Client: My target is a YCII-related domain-containing protein: MFVITLRFADKTKAPQFMDGHNAWIKRGFDDGVFLLVGSLQPNAGGAILAHNASPEEIEVRVQEDPFVAEGVVDAEILVSSPGRTDERFDFLKA

The starting design is a 93-residue minibinder: GPLTLDVNAPVDGKSTHAHALGEYDERSRRYIFDIFMIDEDEDVFFAGIDAPTPEALIALVRARVEAELSPEEQELVMEMLRELLARIEALNS

In silico complex, binder last:
Amino acid sequence: MFVITLRFADKTKAPQFMDGHNAWIKRGFDDGVFLLVGSLQPNAGGAILAHNASPEEIEVRVQEDPFVAEGVVDAEILVSSPGRTDERFDFLKA
Amino acid sequence: GPLTLDVNAPVDGKSTHAHALGEYDERSRRYIFDIFMIDEDEDVFFAGIDAPTPEALIALVRARVEAELSPEEQELVMEMLRELLARIEALNS
Repeated sequence: MFVITLRFADKTKAPQFMDGHNAWIKRGFDDGVFLLVGSLQPNAGGAILAHNASPEEIEVRVQEDPFVAEGVVDAEILVSSPGRTDERFDFLKA
Repeated sequence: GPLTLDVNAPVDGKSTHAHALGEYDERSRRYIFDIFMIDEDEDVFFAGIDAPTPEALIALVRARVEAELSPEEQELVMEMLRELLARIEALNS
């Protein structure tokens, strides 16, 4: 499982690349990789929970985000081994 | 694909740019609203919210803006949401 943070670096570029960024988010959900996407409070960027990929595959995917590619955000990828989950998330332990 | 709306206007006396995206995603069967708003002081509001109905989306977005934004900023965001939802409805008619 992965915890990804996308912290604003050059937020003035965000409107220009927002449509591509949202298409990228949609592909992450459609591919079964993204589990949750939300905002970092207070308005510091985005956060993503992801699974069903290797660390290498996640790195490649994150670099495809227009926000990352164009320097709107700085990305950090944390690799987490799931230990205890709510039963709705038992699939993370497989 | 998604519908977009851009507003450049003064809000609370500050030059402000808001970019919003609205969509009904047939795969998830949810209405999606994404917004980025930045003023001349580089203060930012950024949110992505989805819901199964327009009414639920409006309620969630209203709750989020009431928690974080001034009344004038809230009005701008809610007007943009209503406009995008109206355009989505028109495409489905």

How does it sit?

Consultant: Every structure and effect here is predicted, and none rests on a binding measurement. The binder lays three strands against the target. On strand 2, its H17, H19 and L21 meet the target helix spanning P15 to N22, while its E23, D25 and R27 form salt bridges further along. On strand 3, binder F36 nestles among target F8, K11, A14, P15 and M18. Strand 4 makes backbone hydrogen bonds to target K11, S39 and N43.

Client: What does the binder replacement G48H do? The glycine, on strand 4, just grazes target S39.

Consultant: Predicted affinity is far lower, and the mutant has no reliable pose. The contacts don't explain why. The start remains the running best.

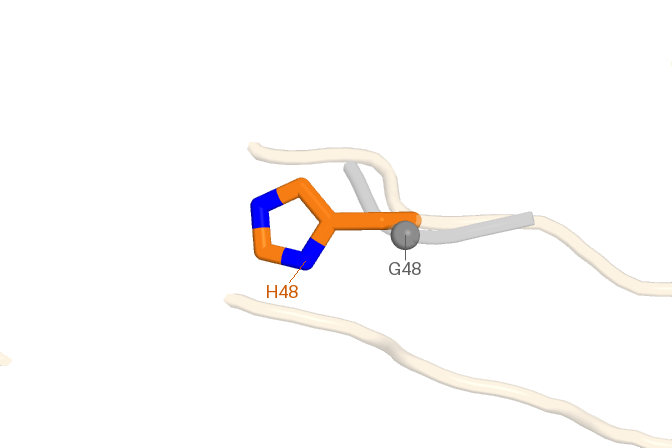
G48H, with the old residue gray and the new one orange; target residues, otherwise blue, are too distant to draw. The close-ups each come from a single predicted structure, whose polar contacts are dashed; a bond that most other predictions lack is treated as absent in the text.

Client: And L21S/R64K? L21 rests on target D19 and N22, while R64, on helix 1, brushes target S39 and Q41.

Consultant: This becomes the running best, with far higher predicted affinity. S21 only skims target M18, D19 and N22, K64 stays peripheral, and binder E23 loses its salt bridge. Serine may suit that largely polar patch better than leucine, but this mutant cannot separate the two replacements.

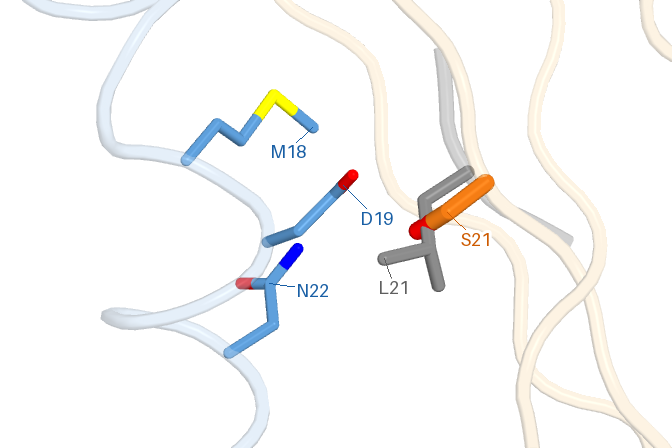
L21S beside target M18, D19 and N22.

Client: What about I38W on strand 3, where isoleucine lies against target K11 and T12?

Consultant: Predicted affinity is lower. Tryptophan leans on target P15 instead, binder H17 loses that contact, and binder F36 and E42 lose contacts with target K11. The bulky ring probably displaces its neighbours.

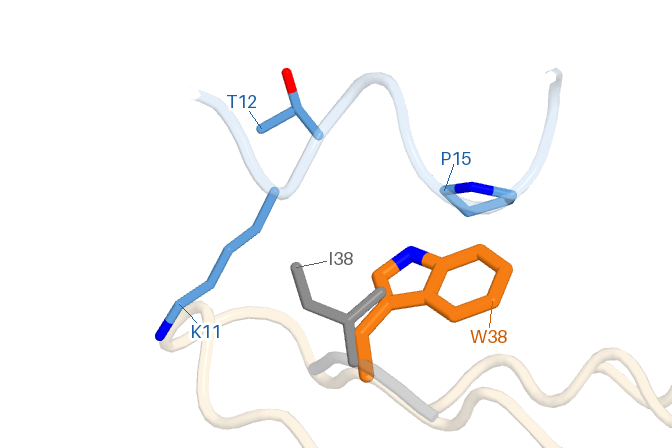
I38W with target K11, T12 and P15.

Client: And I38D, at that same contact with target K11 and T12?

Consultant: Modelled affinity is far lower, with no dependable pose. Taken with tryptophan, this suggests that the spot prefers a moderately sized nonpolar side chain, despite the nearby lysine.

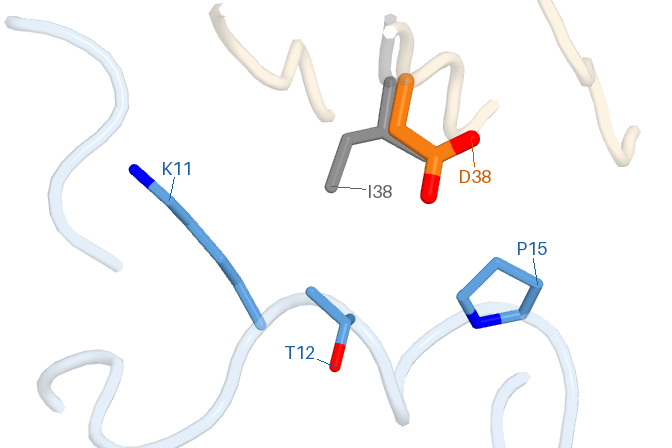
I38D laid onto the earlier design's pose, with target K11, T12 and P15.

Client: E42, on strand 4, has a backbone hydrogen bond to target K11 and touches target T12. How does E42F fare?

Consultant: It has far lower predicted affinity and no convincing placement. An aromatic ring may be a poor substitute for an acid beside these polar residues.

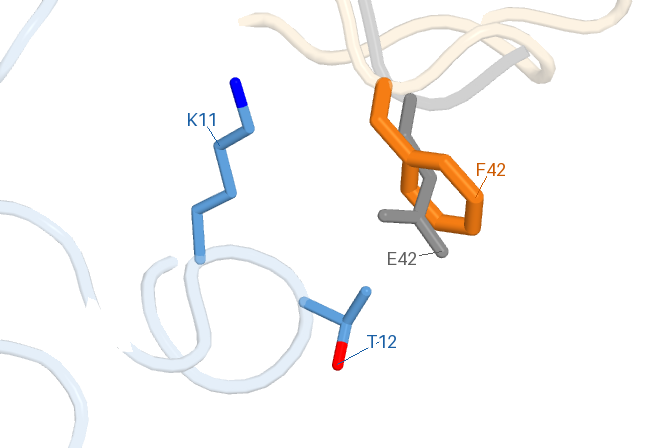
E42F near target K11 and T12.

Client: What of D34L/E42A? D34, on strand 3, contacts target N22, and E42 meets target K11 and T12.

Consultant: Computed affinity is far lower, and the pose is uncertain. Both replacements strip polar groups from polar surroundings, so either could be responsible.

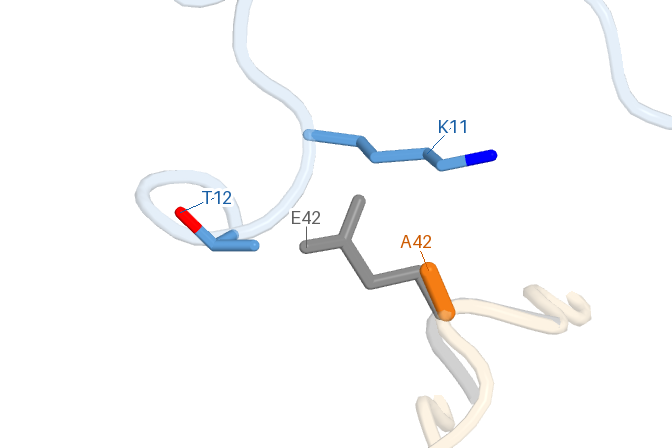
E42A overlaid on the earlier design's pose, with target K11 and T12.

Client: How about R27K/F36Y? R27, in a loop, pairs with target D30, and F36 fills the patch around target F8 and M18.

Consultant: Predicted affinity comes out lower. K27 hydrogen-bonds to the backbone of target D30 but lacks the salt bridge. Y36 trades packing against target K11 for a bond to its backbone, and binder K64 bonds to target S39. The new bonds apparently don't repay the losses, though neither replacement can be blamed alone.

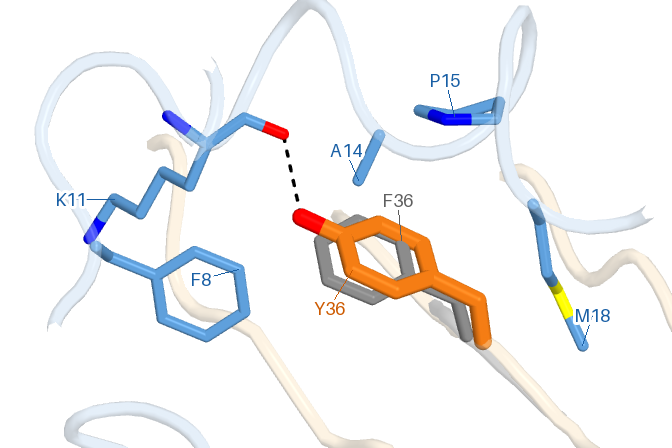
F36Y among target F8, K11, A14, P15 and M18.

Client: And E42P, where glutamate meets target K11 and T12?

Consultant: Expected affinity is far lower, without a settled pose. Proline can disrupt a strand's hydrogen bonding, but phenylalanine also fares badly here, so losing glutamate may be the common cause.

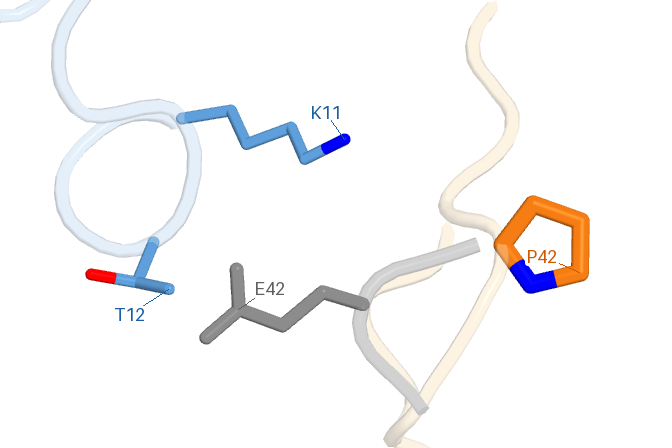
E42P placed on the earlier design's pose, with target K11 and T12.

Client: What happens with E23Q/G48H? E23 now only brushes target K26, and G48 has no lasting contact.

Consultant: Predicted affinity is higher, and both replacements join the running best. Neither new residue holds a steady target contact, and the salt bridge from binder D25 to target K26 disappears, along with some packing by binder R27 and F36. The contacts leave the gain unexplained. Since G48H alone harms the starting design, its effect seems to depend on the surrounding sequence.

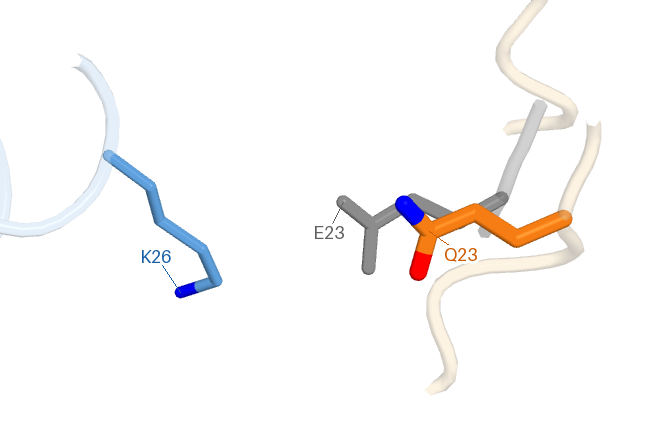
E23Q with target K26.

Client: E42 still bonds to target K11 and touches target T12. What does E42R give?

Consultant: Far lower predicted affinity, and no trustworthy pose. Arginine may repel target K11. A preference for negative charge here would fit all the position 42 mutants, although the modelled bond is a backbone one.

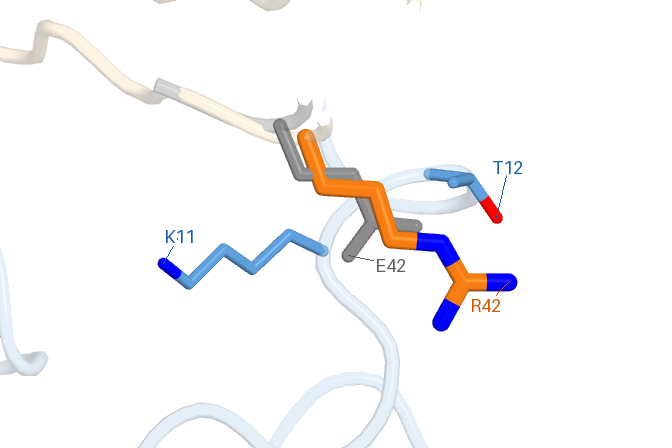
E42R beside target K11 and T12.

Client: And H19L/F46T? H19 lies on target P15 and M18 and hydrogen-bonds to target D19. F46, on strand 4, presses against target F8, S39, N43 and G45.

Consultant: Affinity is predicted to be far lower, and no clear pose emerges. The pair removes a hydrogen-bonding side chain and a broad packing surface, and either loss could matter.

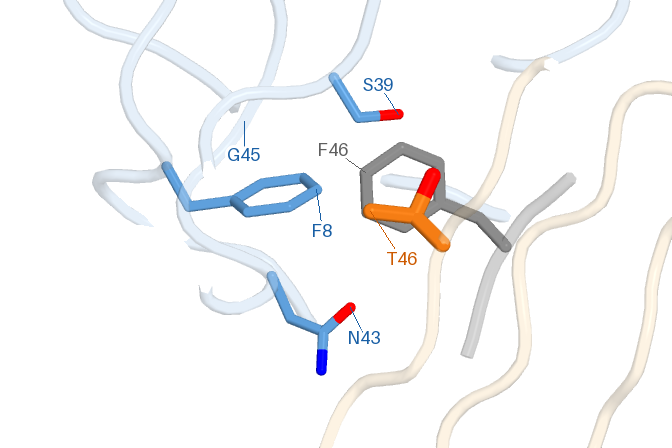
F46T with target F8, S39, N43 and G45.

Client: What about D34S? The aspartate now only grazes target M18 and N22.

Consultant: With higher predicted affinity, this mutant becomes the running best. Binder S34 and S21 both hydrogen-bond to target N22. Binder D25 regains its bridge to target K26, though close to the like charge of target D30, while binder H19 and I38 shed some packing. A small hydroxyl probably fits around the asparagine's amide better than a carboxylate does.

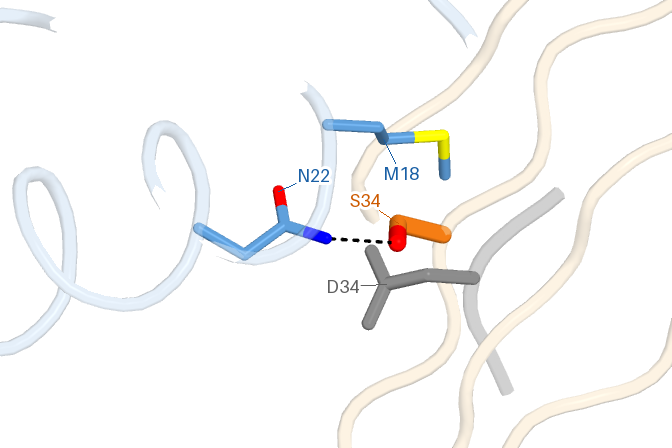
D34S near target M18 and N22.

Client: How does F46V do? The ring there covers target F8, S39, N43 and G45.

Consultant: Modelled affinity is far lower. Valine scarcely reaches target F8 and N43, and binder H48 loses the hydrogen bond and packing it now has with target N22. Being hydrophobic seems insufficient without the ring's reach.

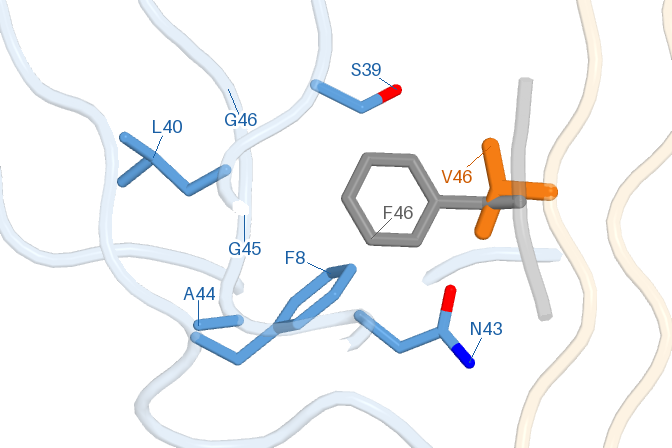
F46V amid target residues including F8, S39, N43 and G45.

Client: And R27Q? Arginine holds target D30 through packing, a salt bridge and a bond to its backbone.

Consultant: Predicted affinity is about unchanged, so the running best keeps arginine. Glutamine retains only the packing, which suggests that the salt bridge adds little. That casts some suspicion on F36Y in the earlier pair.

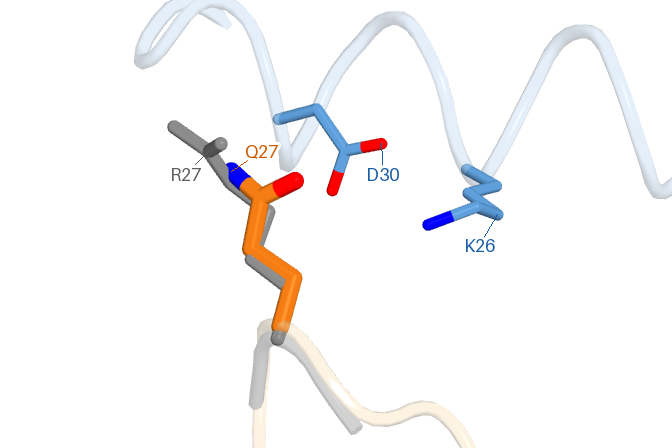
R27Q with target K26 and D30.

Client: What of R27D/F46Q, changing both the arginine at target D30 and the ring on target F8?

Consultant: The prediction is far lower affinity. D27 has no stable contact, and Q46 only skims target F8, S39 and G45. Binder S21 and D25 lose their polar links, although binder H19 and I38 gain packing. Losing the ring could suffice, judging by valine, but repulsion from target D30 may contribute.

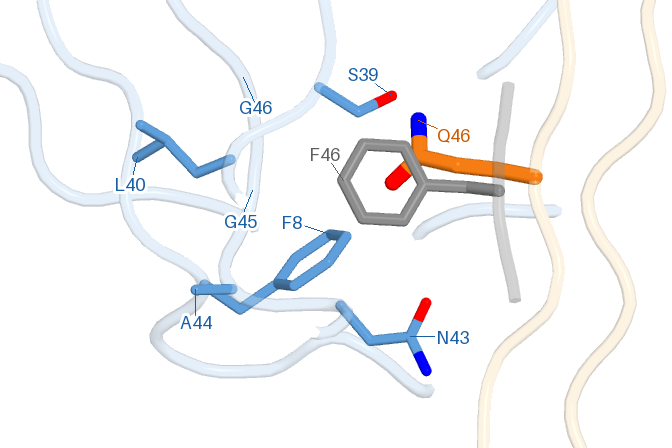
F46Q with target residues including F8, S39, N43 and G45.

Client: And K64R, restoring the starting residue where lysine lightly touches target S39 and Q41?

Consultant: Predicted affinity is higher, and the replacement is kept. R64 hydrogen-bonds to target S39. Binder F46 exchanges packing on target S39 and N43 for backbone hydrogen bonds and reaches target M18, while binder H48 loses packing on target N22. Arginine's longer reach may help seat strand 4. This also points to L21S as the helpful half of L21S/R64K, though the background differs.

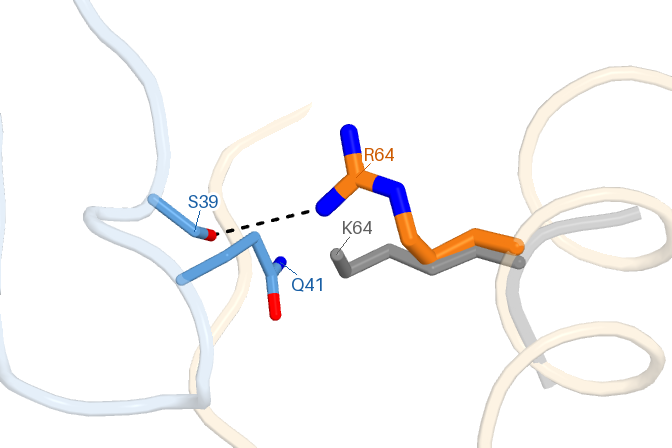
K64R beside target S39 and Q41.

Client: Which design is best overall?

Consultant: That one, carrying L21S/E23Q/D34S/G48H, with a confidently modelled interface and far higher predicted affinity than the start: GPLTLDVNAPVDGKSTHAHASGQYDERSRRYIFSIFMIDEDEDVFFAHIDAPTPEALIALVRARVEAELSPEEQELVMEMLRELLARIEALNS

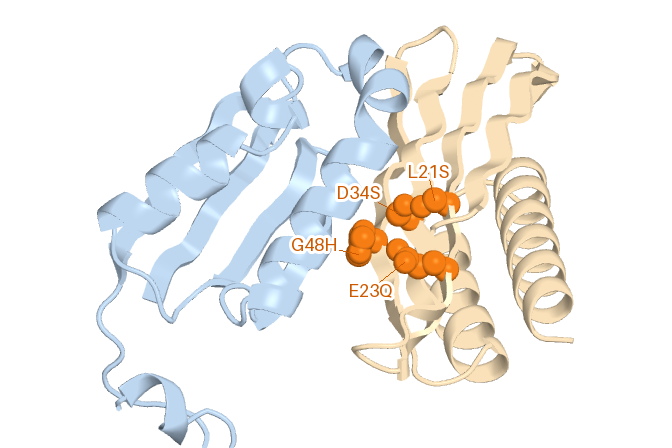
The final complex, with the target pale blue, the binder pale orange and side chains that differ from the start as orange spheres.

Client: So what does this target want from a binder?

Consultant: The predictions favor phenylalanines at binder positions 36 and 46, both against target F8 and M18, with strand 4 secured by backbone hydrogen bonds from binder E42, V44 and F46. They favor glutamate at binder 42 and isoleucine at 38.

Around target N22, they favor serines at binder 21 and 34, with binder H48 offering another hydrogen bond. Binder H19 bonds to target D19, and on the helix, binder R64 reaches target S39 while binder E68 reaches target Q41 and N43. Binder position 27 accepts arginine or glutamine.

In the binder, they disfavor shrinking F46, replacing E42, and putting a bulky ring or an acid at position 38.